Fitting a nanobody to a PX domain

This site poses a problem of mixed chemistry: aromatic and aliphatic side chains that favor burial lie among lysines and arginines that need water or polar partners. The target is a PX domain-containing protein from Clupeocephala, and the binder is a nanobody, with both chains numbered sequentially rather than by an antibody scheme. All structures and outcomes here are computed, with no experiment behind them.

Target: MQEFISVWVRDPRIQKEDFWHAYMDYEICVHTNSLAFTKKSSCVRRRYSEFVWLRQKLQDNALLLVHLPELPPKNPFFSLNNARQISARMEGLRHFLEEIVGSPVLLSDSCLHLFLQSQLSVKKIEACAEGRSRYTVAQAIQNSSSQAQRFGSDENTQEEGETDSG

Starting nanobody: EVQLQESGGGLVQAGGSLRLSCAASGRTFSIYLMGWFRQAPGKEREFVAEIFLLLGNTYYADSVKGRFTISRDNAKNTVYLQMNSLKPEDTAVYYCAARVGIEDPTDYWGQGTQVTVSS

Predicted starting complex, target first:
């Protein structure tokens, strides 16, 4: 059977942190028969700054073994045709992920899988991948198909302060 | 490097209406959010309304909801604030604002236009 990994980026949304303070995020979906992935199908939401973090993290972990693809522009031009600019950004993000999942070196990185298939923040992805959380990578991914009630055990709530709200 | 020019302010009786305009010029191609703030004498500047140019969403402060409407003219890089059922407490200098760079935002402000609502 031929392995396949399909990734797409869709459904741009404005998420509000407060009046005058908002960001855009995107739905990242994976469909695959590859045994490298914990789930055959998943969708999670990610924002551009999380892609920036992922690129840097994967580059750091890969050192000189591979060179990471470029991301689309950080702040695309917006005008009356913003829909086309948003679509171009989403295609750039899709292409970035497509290149990454096609690299065996990058595909072995736990941060990539947590990014693609878990609801964890980038801080929690780092903690999980470094063995500093109560749950494993596989557990984080298996529990992320639903909302807060199933993700993370109770310990997740004490961390942070860093996370006390979010 | 974005310039904002407000217009449409003035004196109006309570219960009346005004329409403010804000024209953006300069490097407007990266503006993703425009809006209105106001500042009454002796008070801090407060949020009034905003419109996201990316997807068209609008949002309002509770004190003006149902009375004020923000809109845009896609052809002119201009936003409007339609102010209906004006009250004396709406008296303030109204500032147009634009936010550039969705990931590392920078704000630009107009000079303000006075709105005075007499009782």
């Amino acid at each position: 059977m031929q392995e396949f990994i399909s990734v797409w980026v869709r459904d741009p949304r404005i998420q509000k942190e407060d009046f005058w303070h908002a960001y855009m995020d995107y739905e990242i979906c994976v469909h695959t028969n590859s045994l490298a992935f914990t789930k055959k199908s998943s969708c999670v939401r990610r924002r551009y700054s999380e892609f920036v973090w992922l690129r840097q993290k994967l580059q750091d972990n890969a050192l000189l073994l591979v060179h990471l693809p470029e991301l689309p522009p950080k702040n695309p031009f917006f005008s009356l045709n913003n829909a086309r600019q948003i679509s171009a950004r989403m295609e750039g993000l899709r292409h970035f992920l497509e290149e990454i999942v096609g690299s065996p070196v990058l595909l072995s990185d736990s941060c990539l899988h947590l990014f693609l298939q878990s609801q964890l923040s980038v801080k929690k992805i780092e903690a999980c991948a470094e063995g500093r959380s109560r749950y494993t990578v596989a557990q984080a991914i298996q529990n992320s198909s639903s909302q807060a009630q199933r993700f993370g055990s109770d310990e997740n709530t004490q961390e942070e302060g860093e996370t006390d709200s979010g | 490097e974005v310039q904002l020019q407000e217009s449409g302010g003035g004196l109006v009786q309570a219960g009346g209406s005004l329409r403010l305009s804000c024209a953006a010029s300069g490097r407007t191609f990266s503006i993703y959010l425009m809006g209105w703030f106001r500042q009454a004498p002796g008070k801090e500047r407060e949020f009034v309304a905003e419109i996201f140019l990316l997807l068209g969403n609008t949002y309002y402060a509770d004190s003006v909801k149902g009375r004020f409407t923000i809109s845009r003219d896609n052809a002119k890089n201009t936003v409007y604030l339609q102010m209906n059922s004006l009250k004396p407490e709406d008296t303030a200098v109204y500032y147009c604002a634009a936010r550039v760079g969705i990931e590392d935002p920078t704000d630009y402000w107009g000079q303000g236009t006075q709105v005075t609502v007499s009782s």

Each trial mutates the template, the best nanobody so far.

The first trial combines Tyr32 to Phe and Leu33 to Gln in CDR1 with Leu53 to Trp and Leu54 to Phe in CDR2. Contact with the target should strengthen, and this becomes the template. Phe32 meets target Phe78, Gln33 stays against target Trp20, and the Trp53 backbone hydrogen-bonds to target Asn82. Phe54 keeps target Met24 and trades Phe78 for Pro12, Asn82 and Ile86. Broader nonpolar coverage may help, but no single mutation can take the credit.

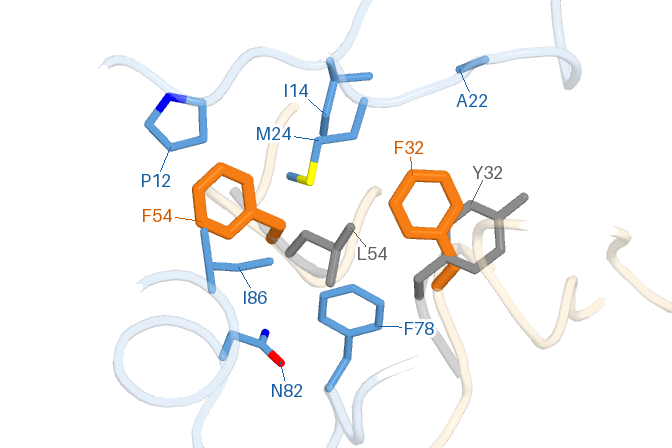
Leu54 to Phe and Tyr32 to Phe near target Met24, Phe78 and Ile86, with old side chains gray, new ones orange and target residues blue. These views use one predicted model apiece and draw its polar contacts as dashes; the description keeps to bonds found in a majority of the models.

Phe29 to Tyr in CDR1, with Arg99 to Ile, Gly101 to Ser and Glu103 to Asn in CDR3, is a large predicted loss for binding. No reliable pose emerges, and the template stays. Neutral Asn cannot reproduce Glu103's salt bridge to target Arg47, though that is only one possible cause.

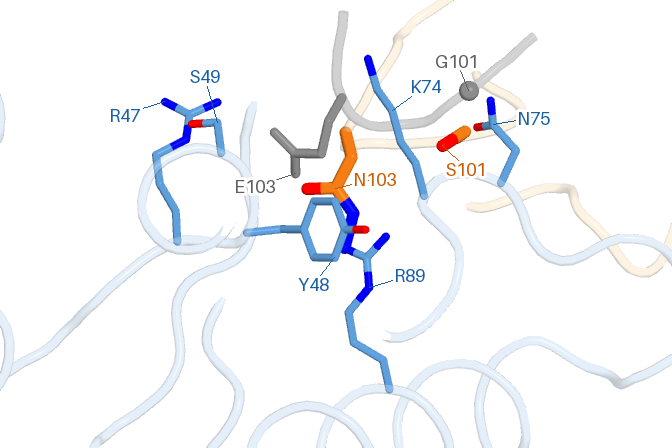
Glu103 to Asn and Gly101 to Ser near target Arg47, Lys74 and Asn75.

Glu50 to Leu in CDR2 leaves the modelled complex about as stable, and is not kept. Leucine still lies against target Trp20 but gives up the salt bridge to Lys16 and a hydrogen bond to the Trp20 backbone. Binder Gln33 takes up bonding to that backbone, perhaps compensating.

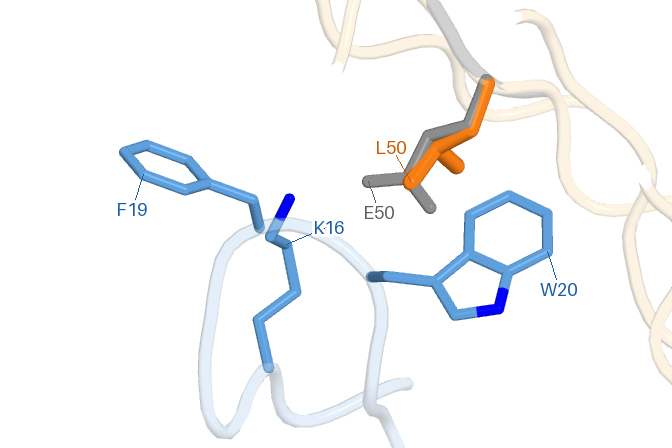
Glu50 to Leu beside target Lys16 and Trp20.

The Arg99 to Ile variant is predicted to engage the target more strongly, and becomes the template. Isoleucine keeps the contact with target Trp20, while Gln33 replaces Arg99 and Glu50 in bonding to its backbone. Framework Phe37 gains target Phe19, and Phe47 gains Trp20. A shorter, uncharged side chain may let these rings settle together.

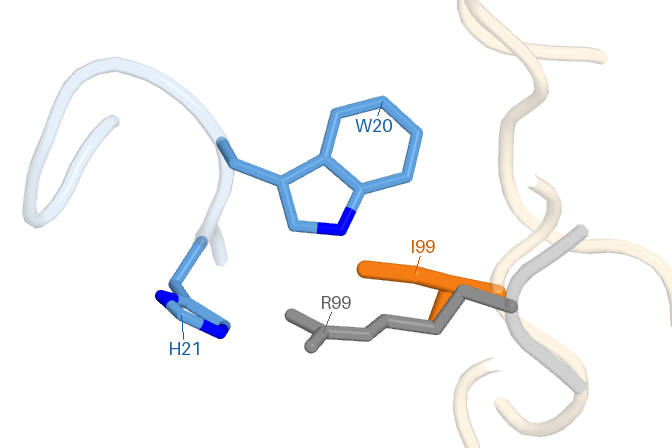
Arg99 to Ile beside target Trp20 and His21.

Ile99 to Thr probably improves predicted binding, and is carried forward. Threonine touches target Trp20 as isoleucine does, so the gain seems to lie elsewhere: binder Phe32 picks up target Ala22 and Tyr23, and Phe54 reaches target Gln85. Compactness may matter more than hydrophobicity at position 99.

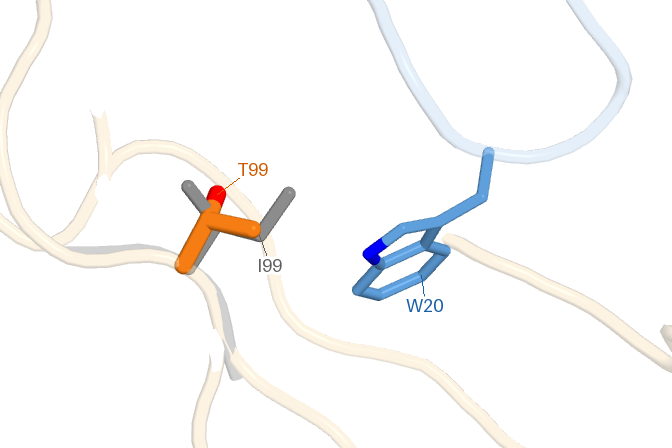
Ile99 to Thr against target Trp20.

With Gln33 to Trp, contact with the target should weaken sharply, so Gln33 stays. The new indole meets target Trp20, but the hydrogen bond to that residue's backbone disappears, as does binder Asp107's bond to Trp20. The bulky ring plausibly crowds this spot.

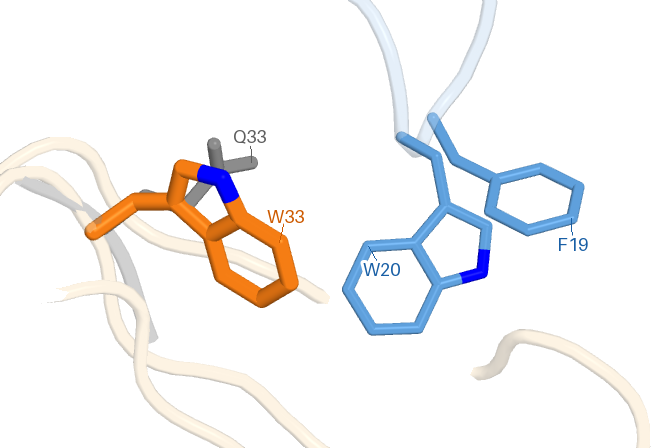
Gln33 to Trp beside target Phe19 and Trp20.

Glu50 to Ala and Phe52 to Glu in CDR2, with Ala97 to Gly and Ala98 to Ile in CDR3, amount to a large predicted loss. The variant has no dependable pose and is dropped. It puts a charge where Phe52 covers target Ile14 and Ala22, and trims two side chains touching Trp20; either could be costly.

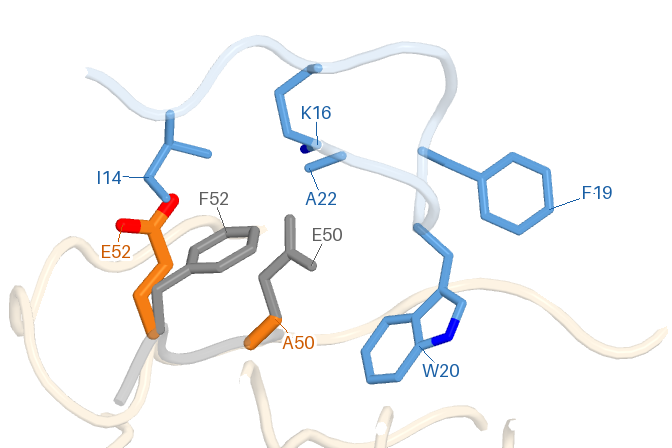
Glu50 to Ala and Phe52 to Glu, overlaid on the template's pose, near target Ile14, Lys16 and Trp20.

Gly101 to Thr destabilizes the modelled complex and is set aside. Threonine rests on target Asn75, which glycine only grazes, and a few contacts appear elsewhere. However, Phe32 leaves target Ala22 and Tyr23, and Phe54 leaves Gln85. Restricting a flexible CDR3 position may shift the whole fit.

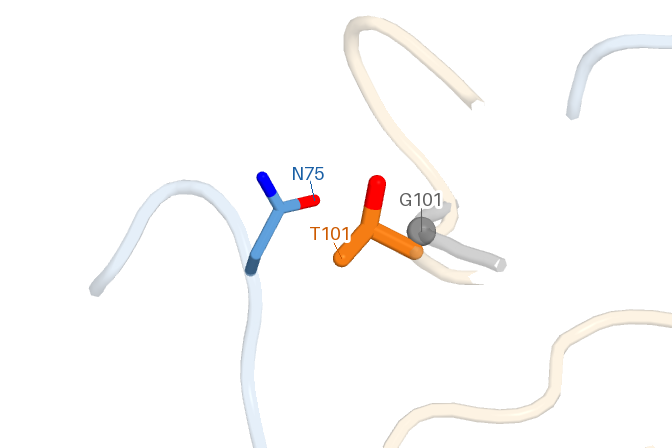
Gly101 to Thr beside target Asn75.

The Gln33 to Val variant is predicted to engage the target less strongly than the template, which stands. Valine still touches target Trp20, but has no polar group to offer its backbone, a likely source of the loss.

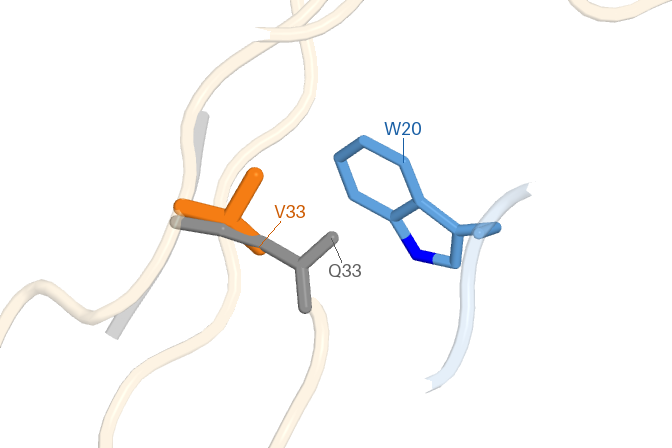
Gln33 to Val against target Trp20.

Phe52 to Tyr probably makes little difference to predicted binding, and is not adopted. Either ring covers target Ile14 and Ala22, so the hydroxyl appears tolerated. Asp107 loses its hydrogen bond to target Trp20 without evident cost, suggesting that this bond alone does not explain the Trp33 result.

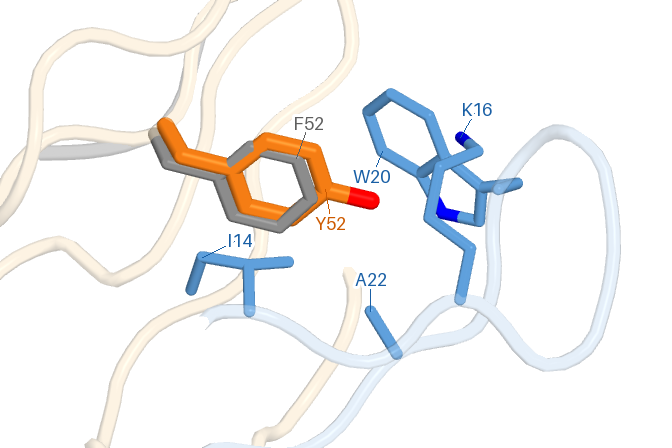
Phe52 to Tyr near target Ile14 and Ala22.

When Phe32 reverts to Tyr, contact with the target should weaken, so Phe32 remains. Tyrosine keeps target Ile14 but loses Ala22 and Tyr23, and CDR2 slips off target Gln85 and Pro12, despite some new contacts elsewhere. Here a hydroxyl seems to disturb the ring's seating.

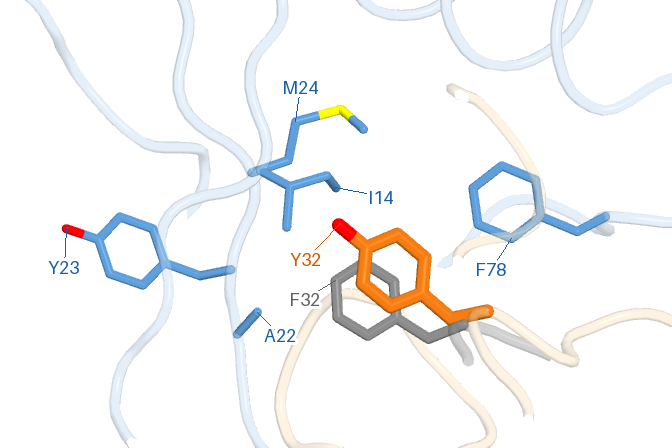
Phe32 to Tyr near target Ile14, Ala22 and Tyr23.

Ser30 to Gly, Phe52 to Trp, Phe54 to Leu and Glu103 to Met together are a large predicted loss, with no credible pose, and are discarded. Methionine cannot form Glu103's salt bridges to target Arg47 and Arg89, but two CDR2 packing residues also change, so the cause is unresolved.

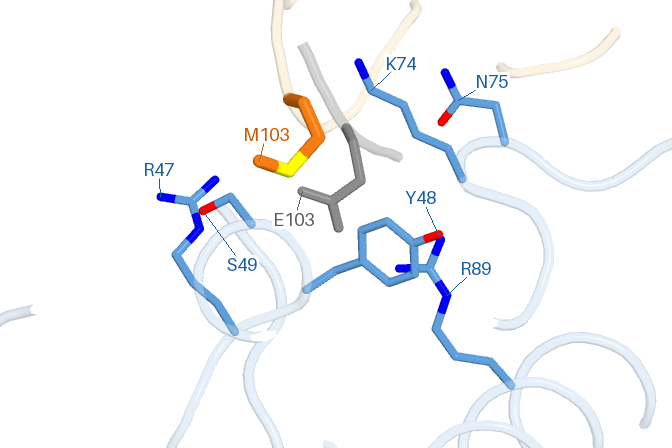
Glu103 to Met, overlaid on the template's pose, near target Arg47, Lys74 and Arg89.

Combining Phe32 to Leu, Leu55 to Arg, Ile102 to Pro and Asp104 to Glu strongly destabilizes the modelled complex, leaving its pose uncertain and the template unchanged. Arginine brings positive charge next to target Arg13, while proline removes a backbone NH where Ile102 bonds to target Asn75. Both are plausible liabilities, though neither is isolated.

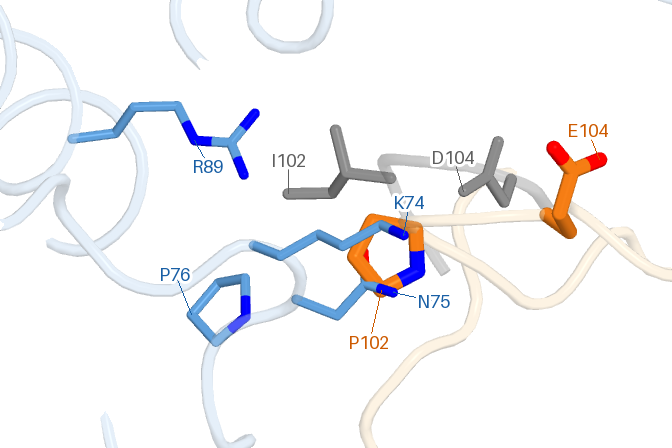
Ile102 to Pro and Asp104 to Glu, overlaid on the template's pose, near target Lys74, Asn75 and Arg89.

The Ala98 to Val variant is predicted to engage the target about as strongly as the template, and is not kept. Both side chains merely brush target Trp20, and neighboring Thr99 loses its contact with that ring at little apparent cost.

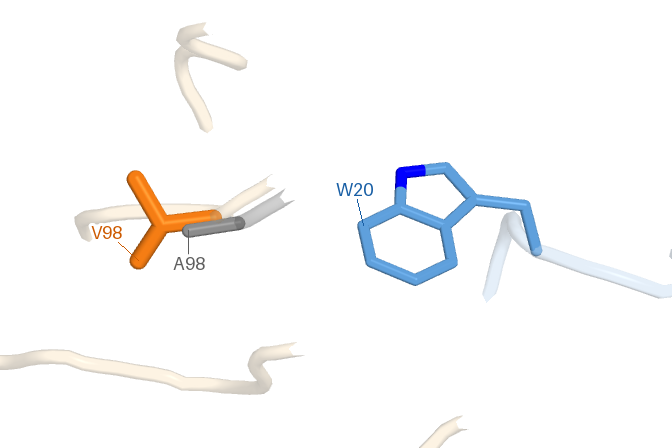
Ala98 to Val near target Trp20.

Gln33 to Lys probably impairs predicted binding, and the template holds. Lysine preserves both the packing on target Trp20 and the bond to its backbone, with only Thr99's contact lost. The contacts do not really explain this; the cost of partly burying a charge might.

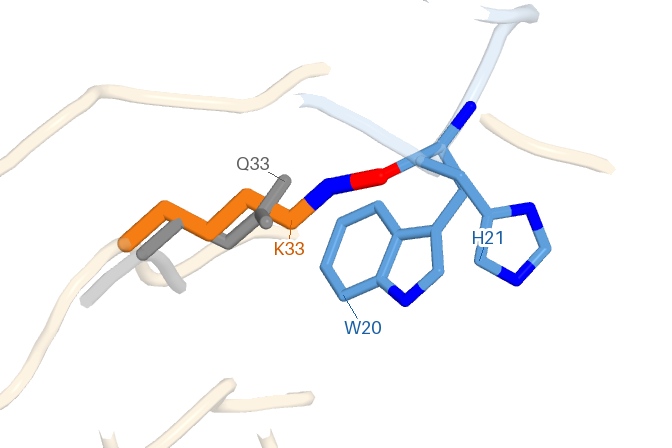
Gln33 to Lys beside target Trp20 and His21.

With Phe29 to Ser, Ser30 to Gly, Phe52 to Leu and Trp53 to Leu, contact should weaken greatly. The variant finds no convincing pose and is dropped. It removes the rings covering target Phe77, Ile14 and Ala22, and the combined loss of surface may be too much.

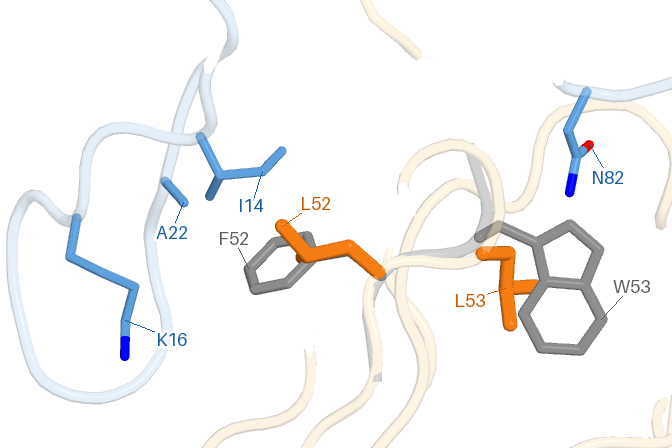
Phe52 to Leu and Trp53 to Leu, overlaid on the template's pose, near target Ile14, Ala22 and Asn82.

Gly35 to Arg, at the end of CDR1, is a large predicted loss and is not retained. No trustworthy pose results. Glycine sits just within reach of target Trp20, so a long, charged side chain probably takes space that the indole needs.

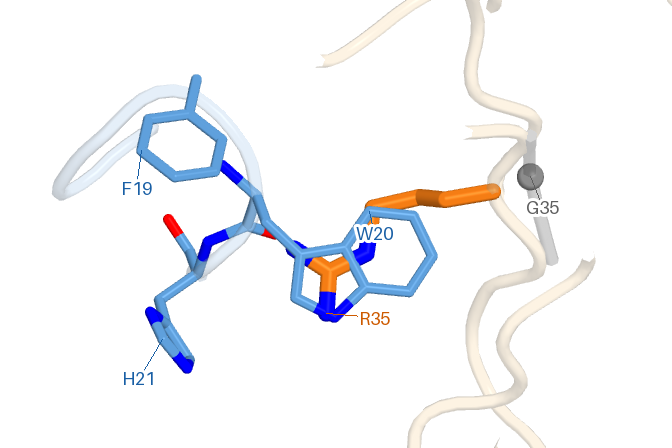
Gly35 to Arg, overlaid on the template's pose, near target Phe19, Trp20 and His21.

The best design overall carries Phe32, Gln33, Trp53, Phe54 and Thr99. Its predicted binding is far better than the starting nanobody's, with moderate confidence in the interface.

Final nanobody: EVQLQESGGGLVQAGGSLRLSCAASGRTFSIFQMGWFRQAPGKEREFVAEIFWFLGNTYYADSVKGRFTISRDNAKNTVYLQMNSLKPEDTAVYYCAATVGIEDPTDYWGQGTQVTVSS

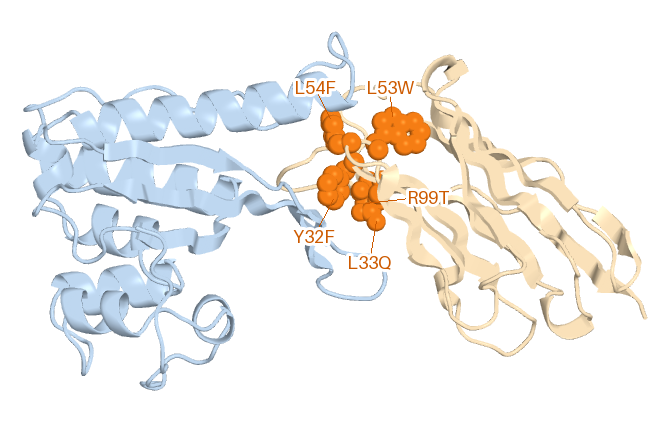
The final complex, with the target pale blue, the binder pale orange and the changed side chains as orange spheres.

The predictions favor a binder that makes room for target Trp20 and surrounds it, with framework Phe37 and Phe47 also covering target Phe19. That means glycine at binder position 35, compact threonine at 99, and glutamine at 33 as a neutral partner for the Trp20 backbone. Bulk or positive charge at these positions is disfavored, as is valine at 33.

Along the target's strands and neighboring helix, the models favor nonpolar cover from Phe32, Phe or Tyr52, Phe54 and Leu55, with Phe29 on target loop residue Phe77. A hydroxyl is best avoided at 32. CDR3 fares better with glycine than threonine at 101, and presents Glu103 and Asp104 to target Arg47, Arg89 and Lys74. Keeping those acids looks prudent, although neither is tested alone, whereas Glu50's salt bridge to target Lys16 appears replaceable.